Q: The target is bacterial holo-[acyl-carrier-protein] synthase: MIVGVGVDVVAIERIRTLYEKHGERLLKRIYTQIERDYCFGFSDPLPHLAARFAAKEAVYKALPGRGPIFWKEIEVQNDPSGRPHLHIFGETWKRAEQGGVQRSWISLAHDAGVAIAQVVLEGEPEYNKNEAHQHKEDRDAVYLDPGSQGS

The starting design is a 66-residue minibinder: MKLTKKQLKKIAELSADIFEQLLGSEIKEVSLEVVEGKQQNGKKGKQIKVTLKTEKATYIIYYDLD

Predicted starting complex, target first:
């Protein structure tokens, strides 16, 4: 089941401005060492930093409930093929787990001056507390966004 | 935030990538529409309505834009 979804679009220029103004001290507050090592392995790290920033914001939007964002508890790692994966830790993972999250999915891109991240949180909401809503309104469609149907 | 058509197309491609893996099925068609609706926080705002078609079913997903 889908517990939550998130998308975020970040201007690469915004990240460049932040880095030029604040230097590595700011990057160390937002990005993990693994993320910094990966991004700075490229000749231009800014699109990759922007993609990770977008990833953290997309996870925040996808999380059930409300709470502060802990930037470094949301980490993007790349496997040997270059595919990104999310690793979520600490209080952020506790919040996700309490909402029934078991797996996370991510896709990243950067193009035309922006970075884009899309996140899907998958899992099983607690049966005893949540009635499984029968999705009765459209016989040909499956609604995957648990909080956004209609106003 | 106003999204360009290029940005929307990229979001569609990313959705297809994720959902092919998650569903184990090929995505035959993706379409997007920016709509107004009730966001996950309960407030009204802009959303992206993503429609994904497989051979078996049509899937509809709403992403908050705020």
């Amino acid at each position: 089941m889908i517990v939550g979804v998130g998308v975020d679009v970040v201007a690469i220029e915004r990240i460049r401005t932040l880095y030029e103004k604040h230097g590595e001290r700011l990057l160390k507050r937002i990005y993990t060492q693994i993320e910094r090592d990966y991004c700075f392995g490229f000749s231009d790290p800014l699109p990759h930093l922007a993609a990770r920033f977008a990833a953290k914001e997309a996870v925040y939007k996808a999380l059930p409930g409300r709470g502060p964002i802990f930037w470094k508890e949301i980490e993007v790692q790349n496997d040997p093929s270059g595919r990104p994966h999310l690793h979520i830790f600490g209080e952020t993972w506790k919040r996700a787990e309490q909402g029934g999250v078991q797996r996370s999915w991510i896709s990243l891109a950067h193009d035309a001056g922006v970075a884009i991240a899309q996140v899907v949180l998958e899992g099983e909401p607690e049966y005893n507390k949540n009635e499984a809503h029968q999705h009765k309104e459209d016989r040909d469609a499956v609604y995957l966004d648990p909080g956004s149907q209609g106003s | 935030m106003k999204l360009t058509k290029k940005q929307l197309k990229k979001i569609a491609e990313l959705s297809a990538d994720i959902f092919e893996q998650l569903l184990g099925s090929e995505i035959k068609e993706v379409s997007l529409e920016v709509v107004e609706g009730k966001q996950q926080n309960g407030k009204k705002g802009k959303q992206i309505k993503v429609t994904l078609k497989t051979e078996k079913a049509t899937y509809i997903i709403y992403y908050d834009l705020d």

Where do they meet?

A: The binder's first helix lies across target strands bearing V7, W105, S107, Q118 and V120, while its third strand runs beside the target's tail. All structures and binding effects here are predictions and may be mistaken.

Q: Relative to the starting design, our incumbent, is the L14V variant a tighter or looser binder?

A: Looser, by prediction. Binder L14 reaches from the helix to target S107, L108, A109, I116 and Q118. With valine, no reliable pose emerges, perhaps because the shorter, branched side chain underfills that patch and suits a helix less well.

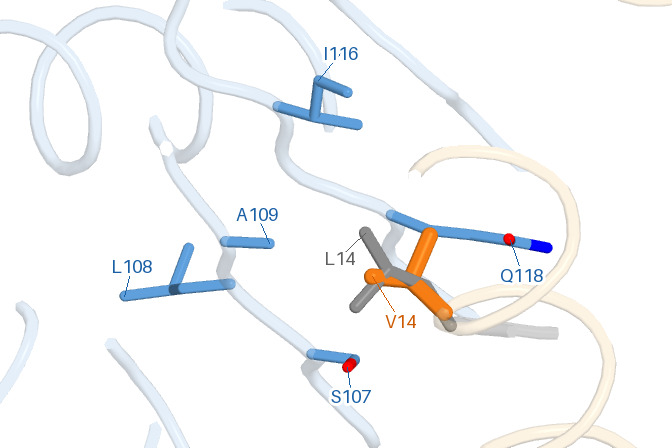
L14V beside target S107, A109, I116 and Q118, with the old side chain gray, the new one orange and target residues blue. Each close-up shows one of several predicted models, with close polar atoms joined by dashes; the text follows the consensus of the predictions, so the two can differ.

Q: Does the variant with L3I, K10N, D17F and Q47R bind less or more avidly?

A: Less avidly, the prediction says, with no settled placement. D17F removes a salt bridge to target R83 and a hydrogen bond to S107, while K10N shortens a side chain lying against target A109 and I116. Either could matter, but no swap is isolated.

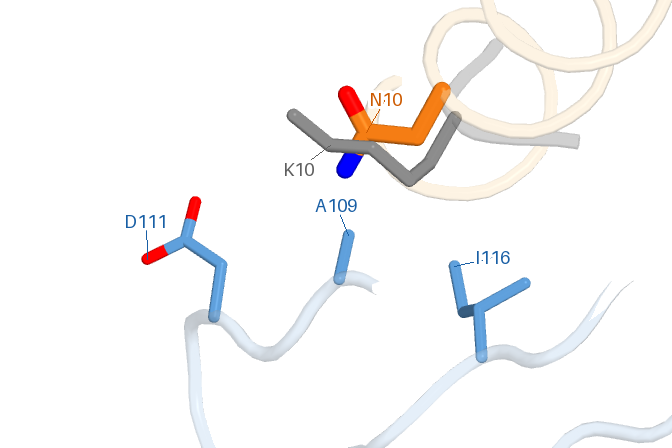
K10N near target A109, D111 and I116.

Q: Could K38Y boost binding?

A: Yes, a boost is predicted, making this the incumbent. In the binder's first strand, lysine only grazes the target's tail, whereas tyrosine makes a backbone hydrogen bond to target Q134. That may help, although binder Y62 loses its contacts with target D145.

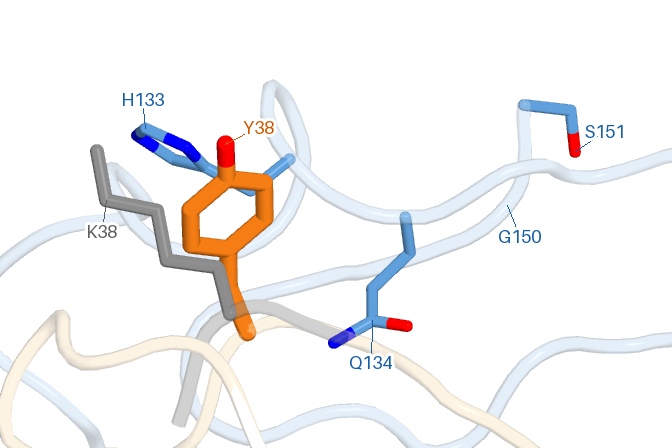
K38Y with target H133, Q134, G150 and S151.

Q: Describe how the variant with I18T, Y38P, Q40K and I61F binds.

A: It is predicted to bind far more tightly and becomes the incumbent, in a shifted pose. Binder T18 keeps most of isoleucine's helix contacts and adds a hydrogen bond to target Q118, as binder S15 loses its own. Loop residue K40 bonds to the backbone of target K61 and L63, despite the like charge of target R95 nearby. Binder F61 retains target V5, while P38 has no lasting contact. The new polar contacts plausibly help, but the swaps share the credit.

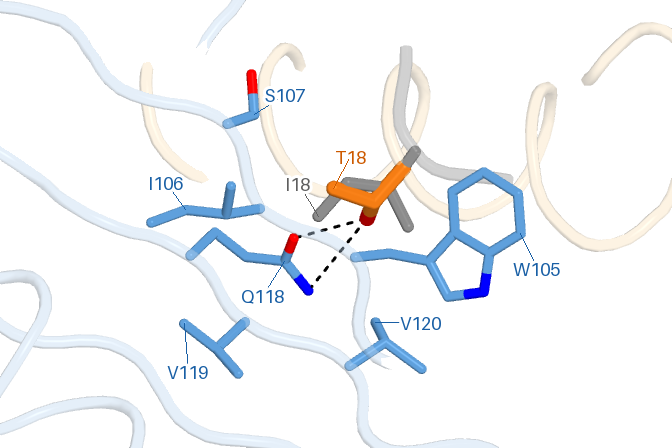
I18T among target W105, S107, Q118 and V120.

Q: Is the variant with K10W, L14F, L22Y and N41W tighter or looser?

A: Far looser in the prediction, without a dependable pose. Binder positions 10, 14 and 22 already press against the target's strands, so aromatic rings may crowd that helix face.

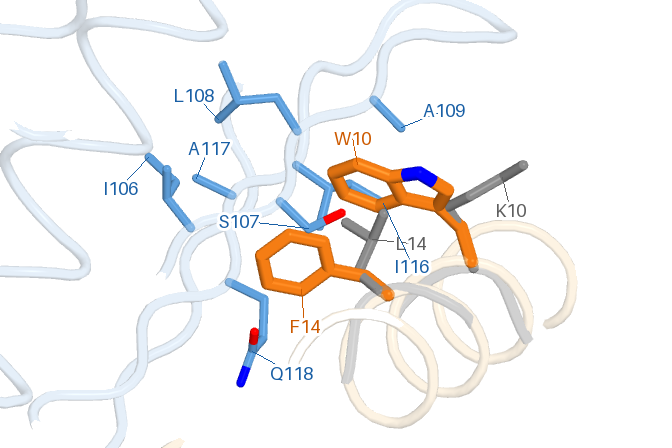
L14F and K10W, laid onto the earlier pose, near target S107, A109, I116 and Q118.

Q: With Q21F, Q39F, Y59R and F61Y, is binding less or more avid?

A: Much less avid, as modelled, and the placement is uncertain. Q21F forfeits a hydrogen bond to target R83, while Y59R and F61Y add polarity where the binder touches target V142 and V5. Any of these could contribute.

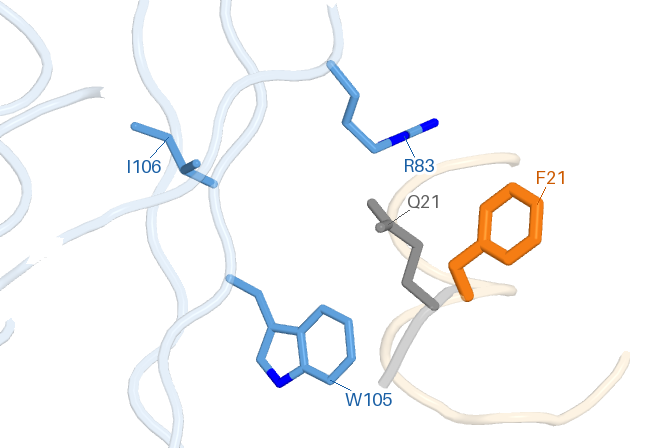
Q21F, laid onto the earlier pose, near target R83, W105 and I106.

Q: Could Y63F strengthen binding?

A: No, a large drop is predicted. Binder Y63, in the third strand, covers target V5, G6 and V7 and hydrogen-bonds to Q118. Phenylalanine keeps only V7, and binder I11 and L14 lose contacts too. Since only a hydroxyl is removed, its bond probably positions both the ring and the neighboring helix.

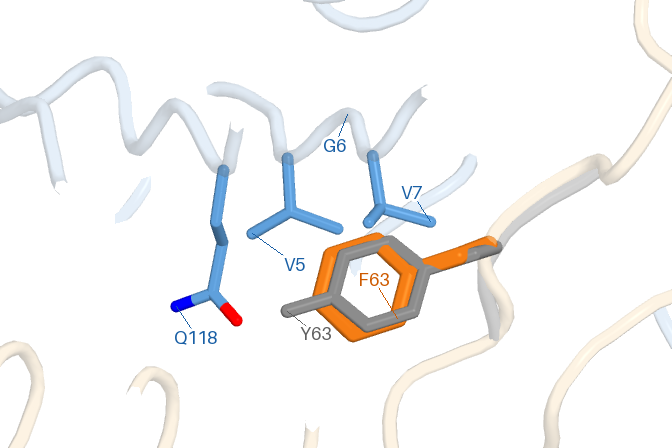
Y63F beside target V5, G6, V7 and Q118.

Q: How does the variant with M1I, K40E and A57F bind?

A: Far more weakly, by prediction, with no clear docking arrangement. Binder M1 touches target V9 in the incumbent, and A57 has no stable partner. Glutamate at 40 cannot donate lysine's side-chain hydrogen bonds to the target backbone, a possible cause.

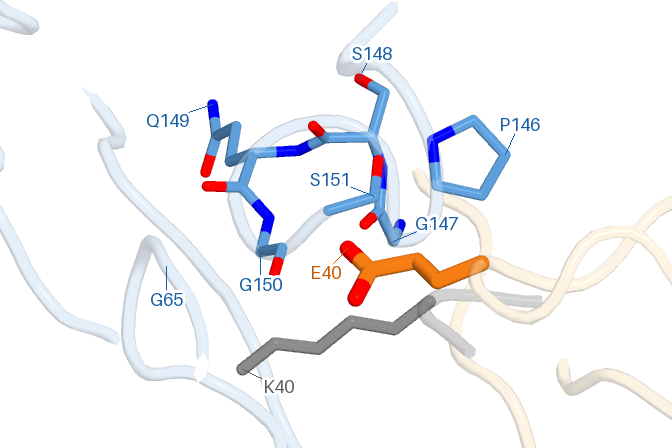
K40E, laid onto the earlier pose, near target G65 and P146 through S151.

Q: Is the T18G and Y63M variant tighter or looser?

A: Predicted to be far looser, and no pose is trustworthy. Both swaps remove a hydrogen bond to target Q118, and glycine may also destabilize the helix.

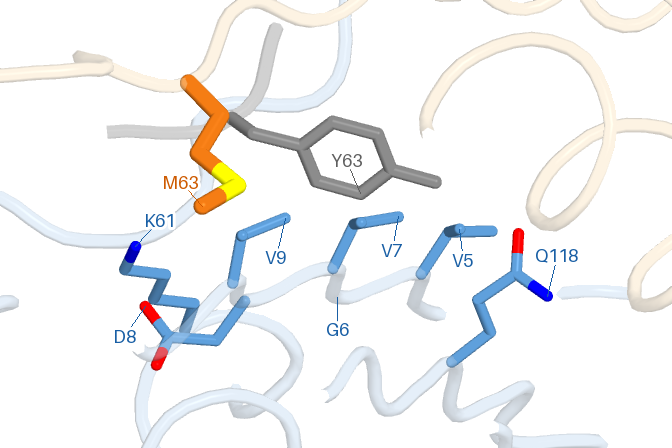
Y63M near target V5, G6, V7 and Q118.

Q: Does the L3F and K6L variant bind less or more avidly?

A: Much less avidly, as computed. Binder F3 touches target V9 as leucine does. On the helix, however, K6's salt bridge to target D111 gives way to a glancing contact with A112, and binder Q7 leaves target V114. The lost charge pair is a likely contributor, which gains around binder T18 apparently cannot offset.

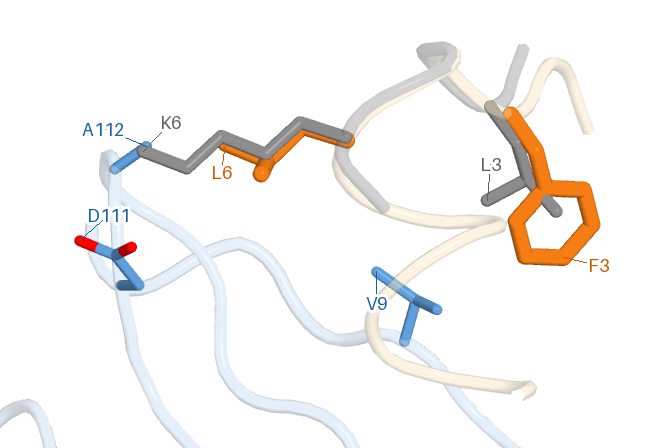
K6L and L3F with target V9, D111 and A112.

Q: Could L22R, K40R and Y62Q together improve binding?

A: No, binding is expected to fall sharply, and the pose is unresolved. Binder L22 sits against target I2, W105, V120 and E122, a largely nonpolar patch that may reject a long, charged side chain. Arginine might also fit the backbone contacts of binder K40 poorly, while Y62 has little contact to lose.

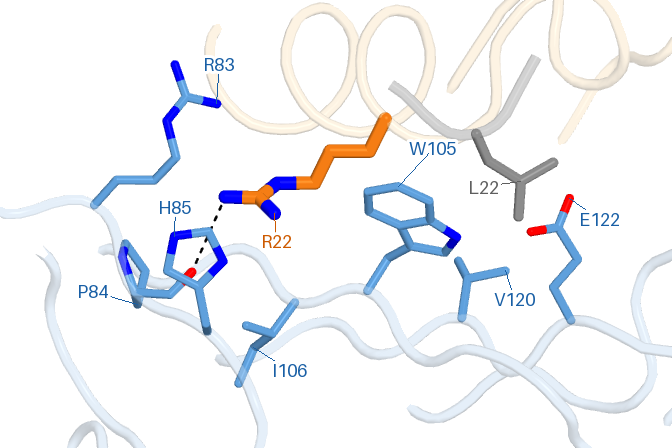
L22R near target R83, W105, V120 and E122.

Q: Describe binding with L22A and D64E.

A: It is predicted to be tighter, so this is the new incumbent. Binder A22 keeps target W105 and V120, while binder T18, F19 and L23 gain target V120, V5 and I2 respectively, though a few contacts elsewhere lapse. A smaller side chain may let the helix settle closer. Binder E64 only brushes the target, but its share cannot be separated.

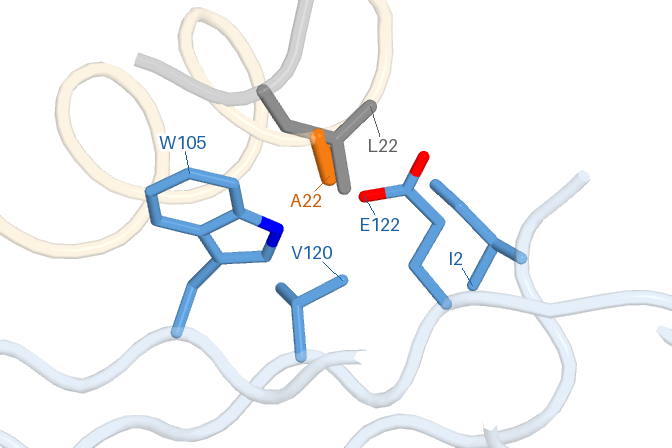
L22A with target I2, W105, V120 and E122.

Q: Is the T18D and Y59V variant tighter or looser?

A: Far looser, by prediction, with no credible pose. Aspartate puts a charge into threonine's snug site between target W105, Q118 and V120, which is probably costly. Y59V also removes a ring resting on target Y143.

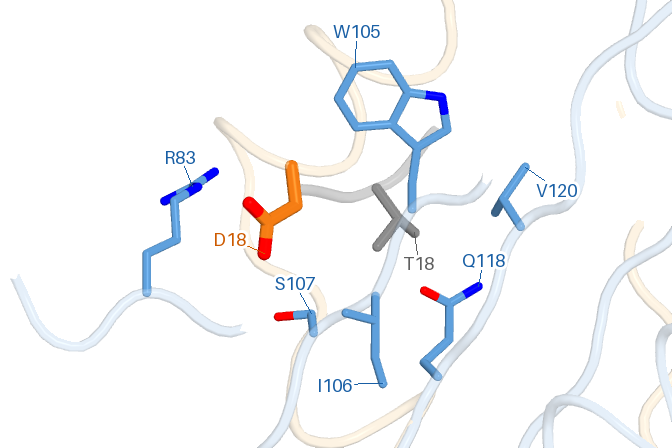
T18D, laid onto the earlier pose, near target W105, S107, Q118 and V120.

Q: Does the variant with A57Y, T58K and I60V bind less or more avidly?

A: More avidly, as modelled, and it takes over as incumbent. Binder Y57 and K58, at the start of the third strand, gain only faint contacts with target E137 and A141. Position 60 trades a backbone hydrogen bond to target D145 for a light touch on D140. These contacts do not explain the gain.

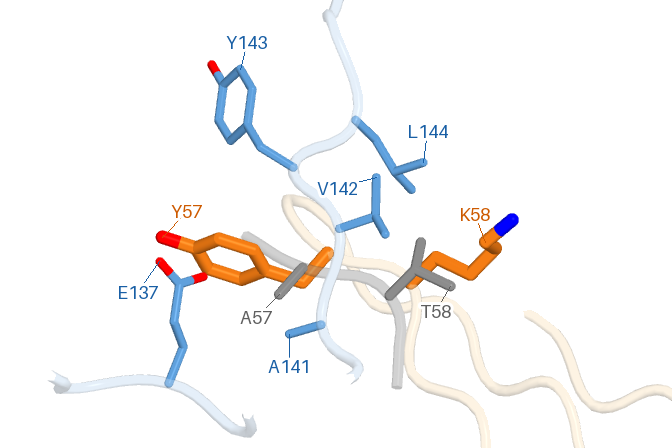
A57Y and T58K near target E137, A141 and Y143.

Q: Could Y57E and K58E boost binding?

A: No, predicted binding stays about level, and the incumbent stands. The pose shifts and neither glutamate holds a target contact, suggesting that the faint contacts of binder Y57 and K58 count for little.

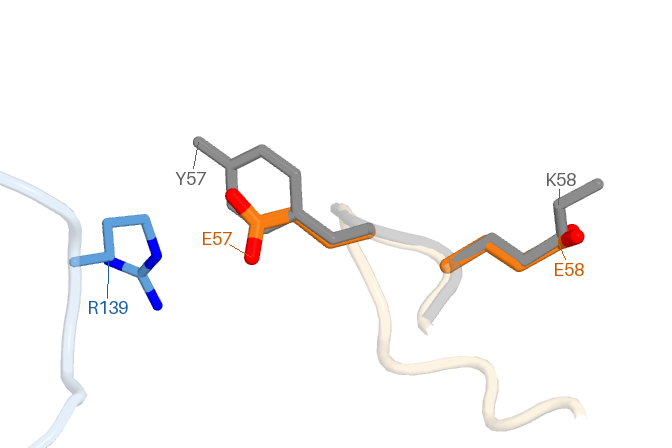
Y57E and K58E near target R139, with the old binder laid onto the new pose.

Q: How does the variant with Q7E, A22S, T54S and Y63R bind?

A: Far more weakly, by prediction, and it cannot be placed reliably. Y63R replaces the ring covering target V5 through V7 with a charged chain, while Q7E and A22S add polarity against target V114 and V120. The result fits the sensitivity of binder position 63 without isolating it.

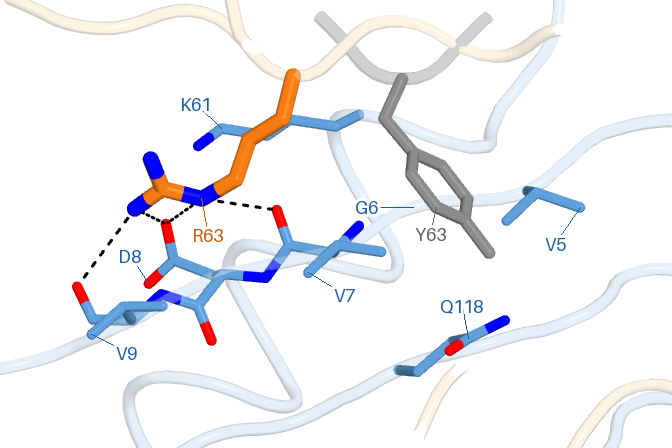
Y63R near target V5, G6, V7 and Q118.

Q: Which design is best overall?

A: The one carrying I18T, L22A, K38P, Q40K, A57Y, T58K, I60V, I61F and D64E: MKLTKKQLKKIAELSADTFEQALGSEIKEVSLEVVEGPQKNGKKGKQIKVTLKTEKYKYVFYYELD

It is predicted to bind far better than the start, with a confidently modelled interface.

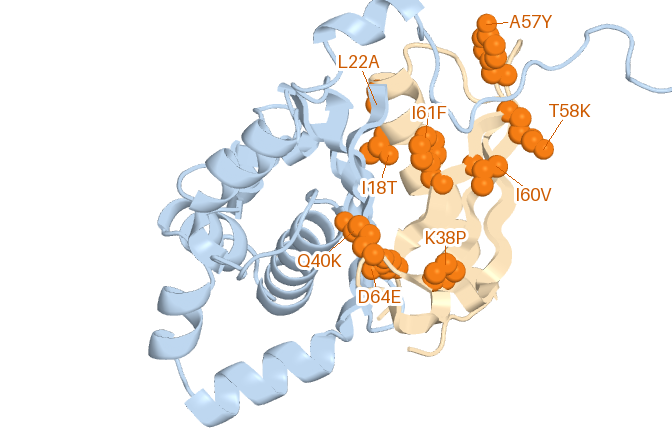
The final complex, target pale blue and binder pale orange, with side chains that differ from the start as orange spheres.

Q: What does this target want from a binder?

A: The predictions favor a closely fitting helix, with leucine at binder position 14, beside a strand with tyrosine at 63, covering target V5 through V7 and bonding to Q118. Single swaps support both choices.

Grouped swaps suggest threonine at binder 18 for another bond to target Q118, alanine at 22 against target W105 and V120, and phenylalanine at 61 against target I2 and V5. Around that core, the favored design pairs binder K6 with target D111, binder D17 with target R83, and binder K40 with the backbone of target K61 and L63. Binder positions 57 and 58 look tolerant.

The predictions argue against shortening binder L14 or losing the Y63 hydroxyl and, less directly, against crowding the helix face with aromatics, placing charges at 18 or 22, or giving up the lysines at 6 and 40.